The target is Ycf34 from Prochlorococcus.

Target sequence: MCICINCKWVDRCKTYHDVEKNHKVEHLTSYPDVNAKNPLIHVSLVEEKNGNVSIEWDVRSCSSFYEEIGRWSKIKPGIQVPA

Starting binder sequence: NKADEYLKEKAKSMSTDEFTDFLVELIRKVRKHSGKDSIRLTVDFNYYENGDVDVIMSDEFRKELDKNLNQ

Folding the sequences together gives this model.
């Protein structure tokens, strides 16, 4: 679970911009200007015999984290939070 | 060890997009050589301001990758 969706900086953060890119989802901003300090990124890839690869790309901790619960959903109301 | 250093060097030399593509291709090669029907790569990495990167991968994947690097 990515902590960034509850972070004040989610729509300005360069690290979350990379999360969006790796999940191929629409960016909240085209020009992120906040550099996260010490993001811990968890990547889980599962490859099956049929060639399917499932990807999870989450920020699990970050020294710049500033909790604002529901921040992402306030920016994109009615839209499912990207996994 | 060899697997940890291998991924660390790649993470330092690549963009996040390039590294993600690299990991996808890597897991495909490792599964093929392992003969398993499925395999999981779990990697945690921490980017520091000085340019260093710490990499922690799952034990299962590390063992399979080490086998390929030692051959």
């Amino acid at each position: 679970m990515c902590i960034c969706i509850n972070c004040k900086w989610v729509d300005r953060c360069k690290t979350y911009h990379d999360v969006e890119k790796n999940h191929k989802v629409e960016h909240l901003t085209s020009y992120p200007d906040v550099n996260a300090k010490n993001p811990l990124i968890h990547v889980s890839l599962v490859e099956e015999k049929n060639g399917n690869v499932s990807i999870e790309w989450d920020v699990r901790s970050c020294s710049s984290f500033y909790e604002e619960i529901g921040r992402w959903s306030k920016i994109k109301p009615g839209i499912q939070v990207p996994a | 060890n060899k697997a940890d250093e291998y991924l660390k060097e790649k993470a330092k030399s690549m963009s996040t997009d390039e590294f993600t593509d690299f990991l996808v291709e890597l897991i495909r090669k490792v599964r093929k050589h392992s003969g398993k029907d499925s395999i999981r790569l779990t990697v945690d990495f921490n980017y520091y301001e000085n340019g260093d990167v710490d990499v922690i991968m799952s034990d299962e994947f590390r063992k399979e990758l080490d086998k390929n690097l030692n051959q």

Every structure and binding outcome described here is a computational prediction, not a measurement.

Step 1 changes V to Y at position 43 and N to I at position 46 in the first strand of the starting binder, the initial reference. Binder V43 pairs through its backbone with target V43, and binder N46 touches target L40. If both mutations are made, predicted binding is poorer, so neither is kept. Both contacts persist and the new ring meets target V43, but binder L41 loses target L45. The bulkier side chain may disturb nearby packing, although neither mutation is isolated.

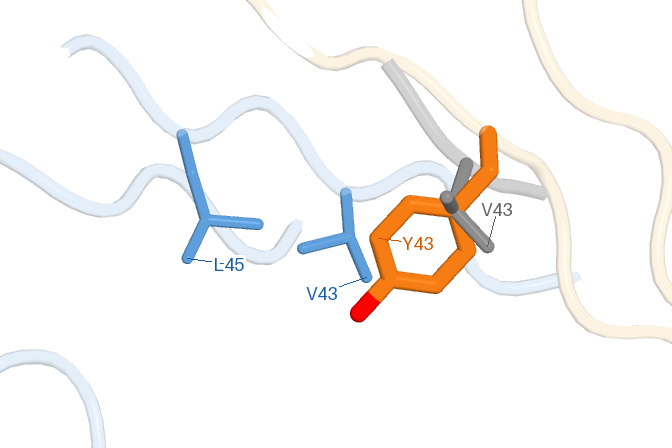
V to Y at position 43 near target V43 and L45, with the old side chain gray, the new one orange and target residues blue. In every panel, a dashed line is a polar contact in that particular model; the text follows the consensus of the predictions, so the two can differ.

Step 2 changes I to F at position 27, in the second helix, and F to V at position 45, in the strand. Binder I27 lies against target L45, V46 and E47, and F45 against target I41, V43 and W57. This form is predicted to grip the target about as tightly and is not retained. Binder F27 adds target V53, while V45 keeps only its backbone hydrogen bond to target I41. Extra helix packing may offset the loss on the strand.

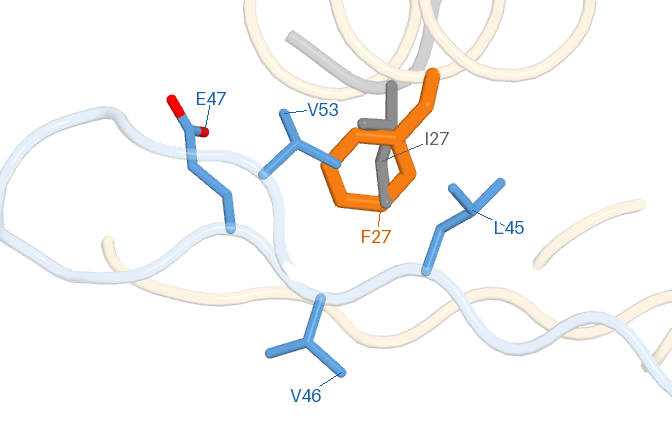
I to F at position 27, with target L45, V46, E47 and V53.

Step 3 changes R to Y at position 28 and D to N at position 44. On the binder helix, R28 touches target E47; on the strand, D44 hydrogen-bonds to target H42. The pair is a predicted loss for binding and is dropped. Binder N44 preserves the bond, but Y28 turns to target G51 and V53, and binder D37 loses its backbone bond to target K49. Removing a positive charge beside an acidic target residue may contribute.

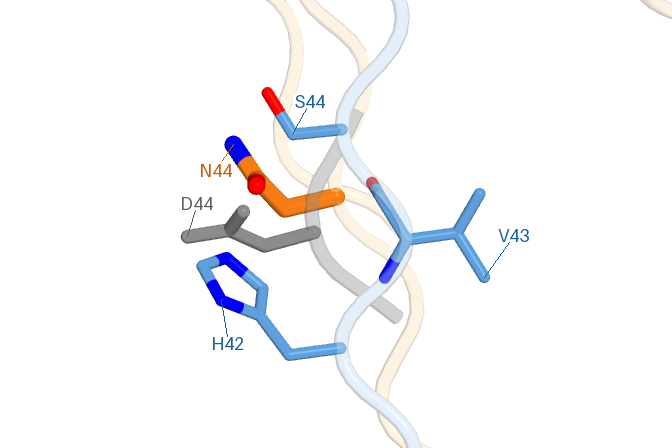
D to N at position 44, with target H42, V43 and S44 and the old binder overlaid on the new pose.

Step 4 changes T to Y at position 20 and F to S at position 45. Binder T20 hydrogen-bonds from the helix to target N22, while F45 covers target I41, V43 and W57. With both mutations, binding is expected to be comparable, and the reference stands. Binder S45 retains only the backbone bond, and Y20 trades target N22 for W57. The new helix ring may compensate for the missing strand ring.

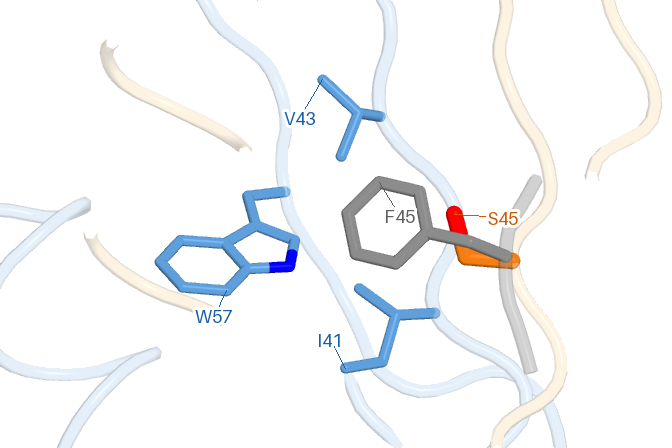
F to S at position 45, with target I41, V43 and W57.

Step 5 changes F to K at position 45 alone, replacing the ring that covers target I41, V43 and W57. The lysine form is predicted to grip less tightly and is discarded. The backbone bond survives, but the side-chain contacts vanish, as does the bond from binder T20 to target N22. A flexible, charged residue probably suits this hydrophobic patch poorly.

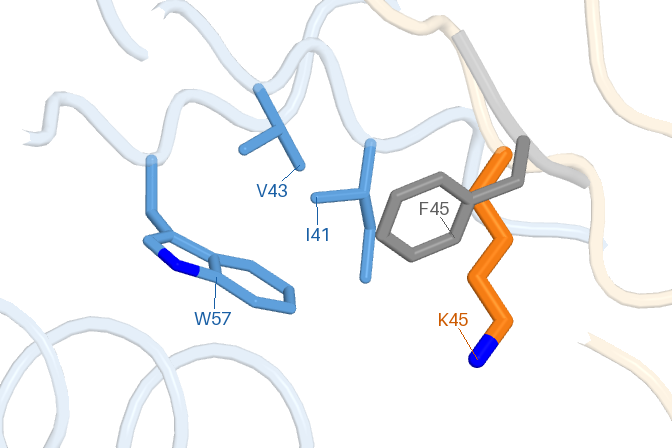
F to K at position 45, with target I41, V43 and W57.

Step 6 changes R to K at position 31 and R to W at position 40. Binder R31, on the helix, spans target E47, E48 and K49, forming a salt bridge with E47. Binder R40, on the strand, touches target V46 and hydrogen-bonds to target S44. The pair is computed to be binding-neutral and is not kept. Binder W40 preserves both interactions, while K31 exchanges the salt bridge for a hydrogen bond to the backbone of target E48, possibly an even trade.

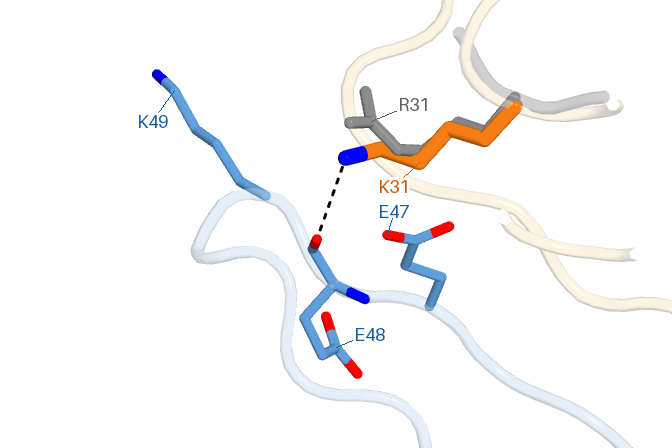
R to K at position 31, with target E47, E48 and K49.

Step 7 changes D to S at position 37, a binder loop residue that rests against target K49 and shares a backbone hydrogen bond with it. If this mutation is made, predicted binding is comparable, and the reference is unchanged. Serine loses the packing but keeps the bond, suggesting that the aspartate side chain contributes little.

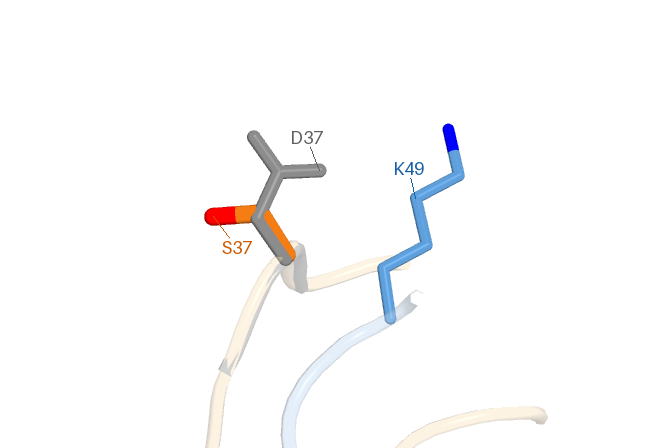
D to S at position 37, with target K49.

Step 8 changes T to P at position 16, where the binder's second helix touches target D18. The proline form is predicted to grip more tightly and becomes the reference. Binder P16 only grazes target D18 and W57. Elsewhere, binder V24 reaches target L45 and binder N46 reaches target N38, while binder T20, L23 and Y47 lose interactions. These contacts do not clearly explain the gain; proline may stabilize the start of the helix.

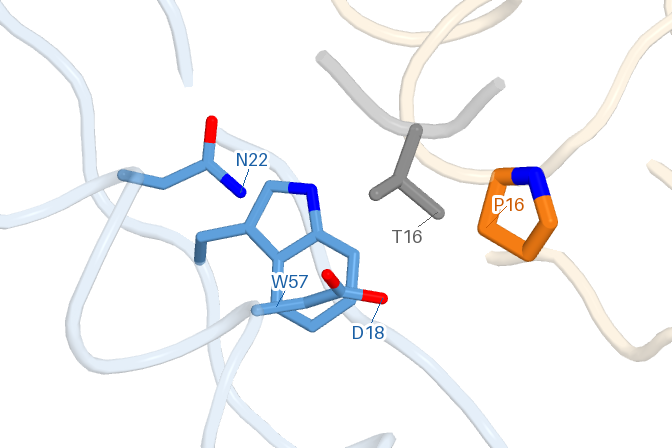
T to P at position 16, with target D18, N22 and W57.

Step 9 changes L to M at position 23, a helix residue in marginal contact with target V43 and L45. The mutation is binding-neutral in the prediction and is not adopted. Methionine settles against target V43, while binder N46 loses target N38. Either hydrophobic side chain appears adequate here.

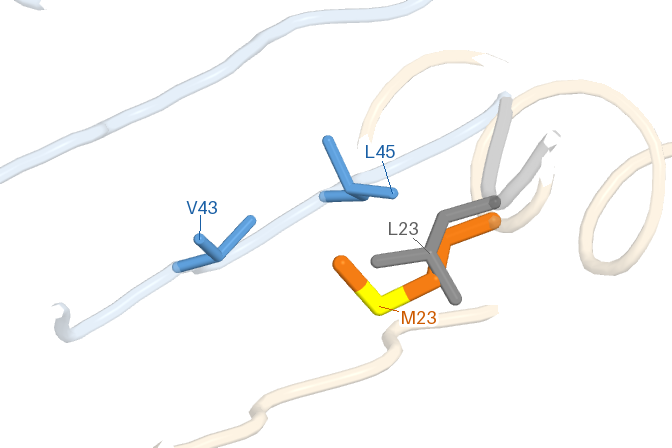
L to M at position 23, with target V43 and L45.

Step 10 changes S to E at position 38, where the binder strand touches target E48. With this mutation, binding is expected to be similar, so serine stays. The glutamate reaches target V46 but also brings its negative charge near target E48. Added packing and charge repulsion may cancel.

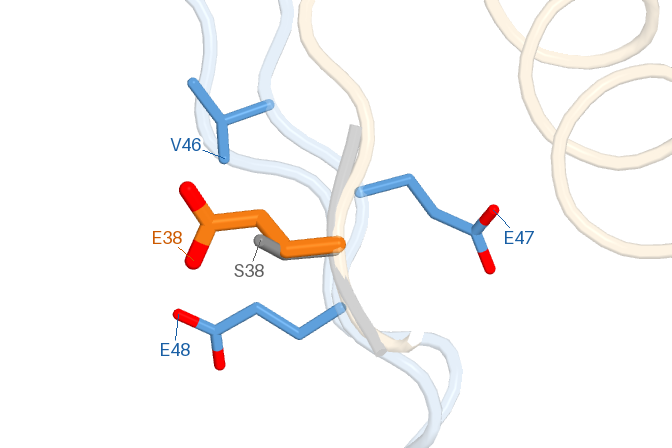
S to E at position 38, with target V46, E47 and E48.

Step 11 changes I to Y at position 39 and L to A at position 41. These strand residues make backbone bonds to target E47 and L45, respectively, and the leucine side chain also touches target L45. This form is predicted to hold the target more tightly, and both mutations enter the reference. The backbone bonds remain, although alanine gives up the side-chain contact. Binder R28 gains a salt bridge to target E47, and binder T42 meets target H42 and S44. The benefit may come from neighbors seating better, but cannot be assigned to either mutation.

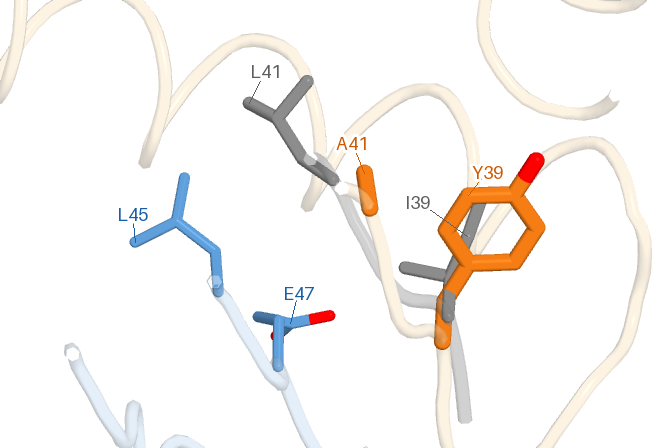
L to A at position 41 and I to Y at position 39, with target L45 and E47.

Step 12 changes T to S at position 42, a strand residue now lying against target H42 and S44. The mutation is predicted to be binding-neutral and is not retained. Serine keeps target S44 but loses H42, while binder E49 gains contact with target K37. The threonine methyl group seems dispensable.

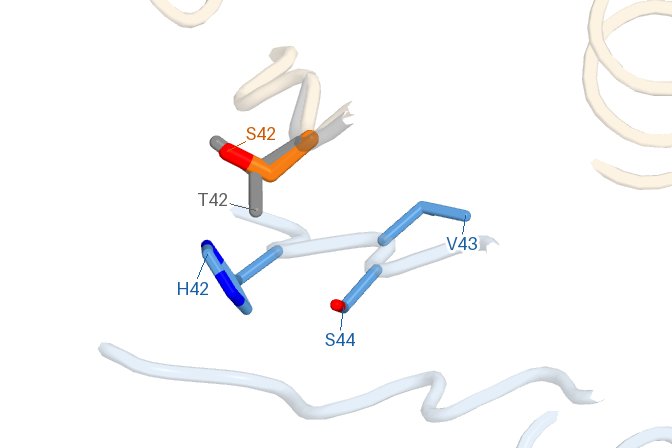
T to S at position 42, with target H42, V43 and S44.

Step 13 changes R to M at position 40 and F to Y at position 45. In this reference, binder R40 touches target V46, and F45 touches target I41 and V43. If both mutations are made, binding is expected to be poorer, and the reference stands. Methionine maintains its predecessor's contact, but tyrosine loses target V43, and binder N46 loses target N38. A hydroxyl at the hydrophobic patch or the lost positive charge could be responsible.

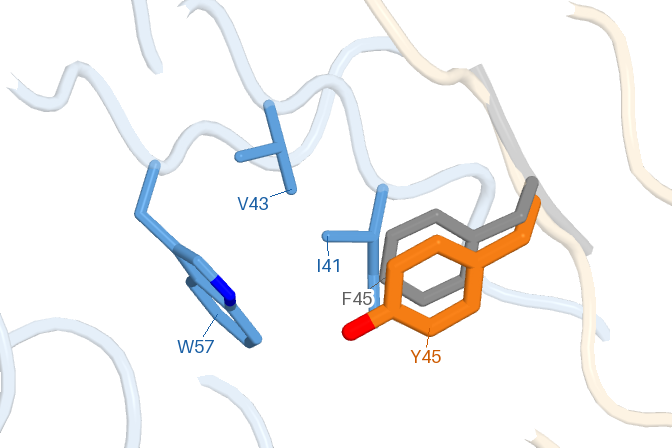
F to Y at position 45, with target I41, V43 and W57.

Step 14 changes T to S at position 20 and R to E at position 31. Binder T20 now touches and hydrogen-bonds to target W57, while R31 forms its salt bridge with target E47. This form is predicted to grip far less tightly and is discarded. Serine only brushes target L45 and W57, and binder E31 places a negative charge beside target E47. Binder R28 also loses its salt bridge, and binder D37 its backbone bond. Repulsion is a plausible cause, though the smaller residue at position 20 may share responsibility.

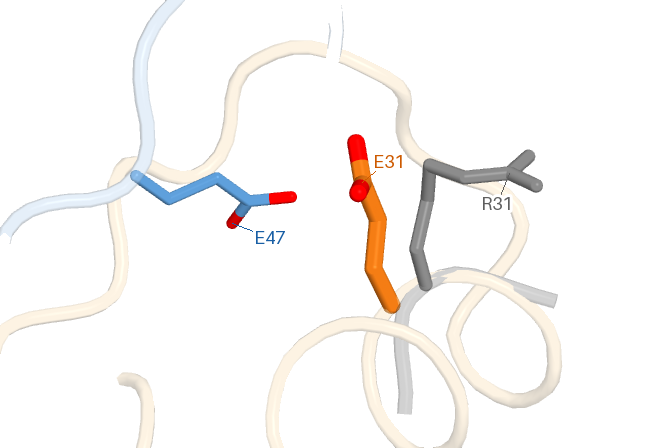
R to E at position 31, with target E47 and the old binder overlaid on the new pose.

Step 15 changes R to D at position 40, where the binder strand lies against target V46. The mutation is a predicted loss for binding and is not kept. Aspartate scarcely reaches that valine. Since tryptophan keeps the contact in the neutral pair of step 6, reach and nonpolar surface may matter more here than positive charge.

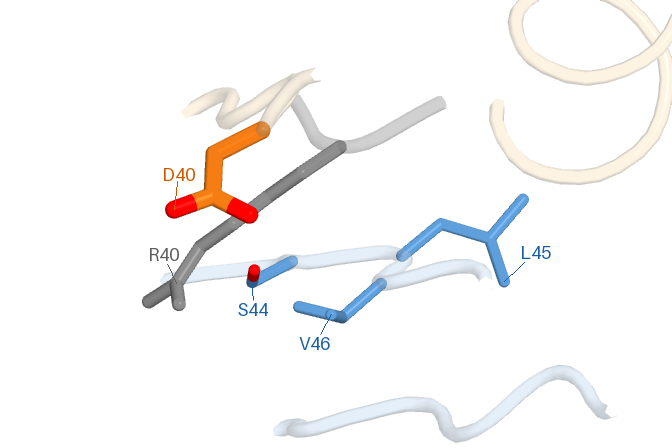
R to D at position 40, with target S44, L45 and V46.

Step 16 changes L to M at position 23 and Y to K at position 39. Binder L23 grazes target L45, and Y39 shares a backbone bond with target E47. With both mutations, predicted binding is poorer, so neither is adopted. The pose shifts: methionine meets target L45 and the helix reaches target I55, but the backbone bond at position 39 and the salt bridge from binder R28 disappear. Lysine is the likelier cause, because the methionine alone is neutral in step 9, albeit on an earlier reference.

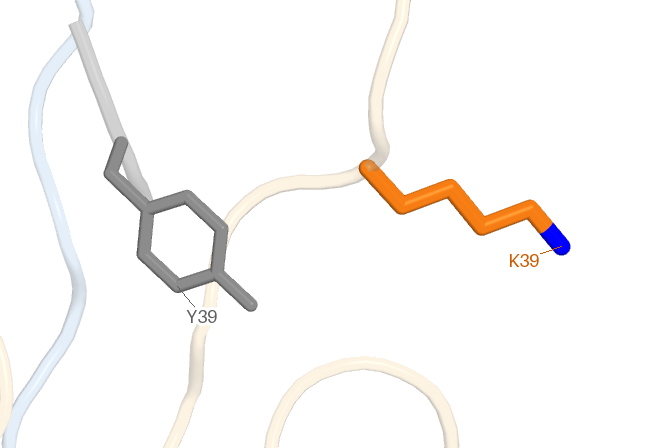
Y to K at position 39, with the old binder overlaid on the new pose and no target residue near enough to draw.

Step 17 changes D to M at position 17 and V to I at position 24, both on the helix. Binder D17 forms a salt bridge with target K21 but sits near the like-charged target D18; binder V24 touches target V53. This form is predicted to grip more tightly and becomes the reference. Methionine lies across target D18, K21, N22 and W57, and isoleucine adds target L45. Broader packing and relief of repulsion probably outweigh the lost salt bridge, though the mutations' separate effects are unknown.

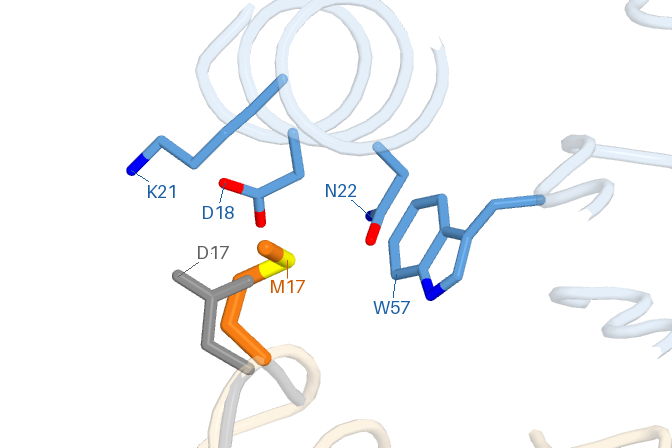
D to M at position 17, with target D18, K21, N22 and W57.

Step 18 changes F to Y at position 45 alone, where the binder's ring contacts target I41, V43 and W57. The mutation is a large predicted loss for binding, and phenylalanine stays. Tyrosine keeps target I41 and V43, but both it and binder M17 lose target W57. The hydroxyl probably fits poorly in this nonpolar cluster, consistent with step 13.

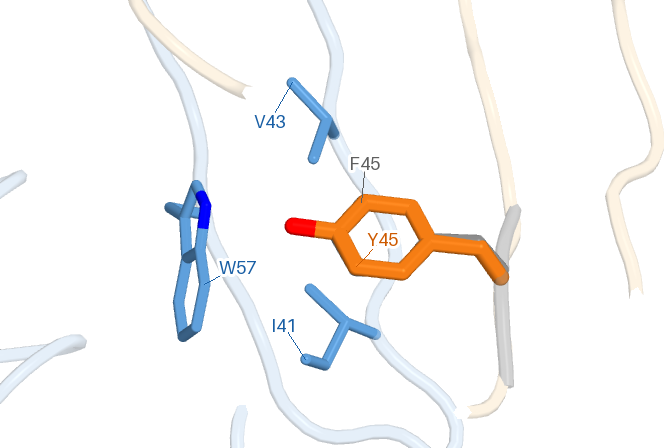
F to Y at position 45, shown beside target I41, V43 and W57.

The best design overall is the reference from step 17, which is predicted to bind far better than the start and has a confidently modelled interface. It carries P16, M17, I24, Y39 and A41.

Final binder sequence: NKADEYLKEKAKSMSPMEFTDFLIELIRKVRKHSGKDSYRATVDFNYYENGDVDVIMSDEFRKELDKNLNQ

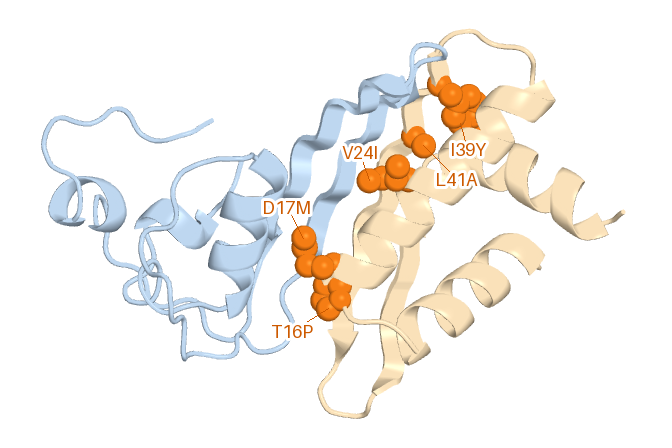
The whole final complex, with the target pale blue, the binder pale orange and side chains that differ from the start as orange spheres.

For this target, the predictions favor a binder strand whose backbone at positions 39, 41, 43 and 45 pairs with target E47, L45, V43 and I41, with a helix covering the adjacent hydrophobic surface. On the strand, they favor phenylalanine at 45, a side chain at 40 long enough to reach target V46, and Y39 together with A41. On the helix, they favor proline at 16 and the hydrophobic pair M17 and I24, with binder T20 bonding to target W57 and positive residues at 28 and 31 facing target E47. Binder positions 23, 37, 38 and 42 tolerate the single mutations tried.

The predictions disfavor lysine or tyrosine at binder position 45, where small residues break even only alongside a new aromatic residue on the helix, and they disfavor aspartate at 40. On the less direct evidence of paired mutations, they also argue against glutamate at 31, tyrosine at 28, lysine at 39, and tyrosine at 43 combined with isoleucine at 46.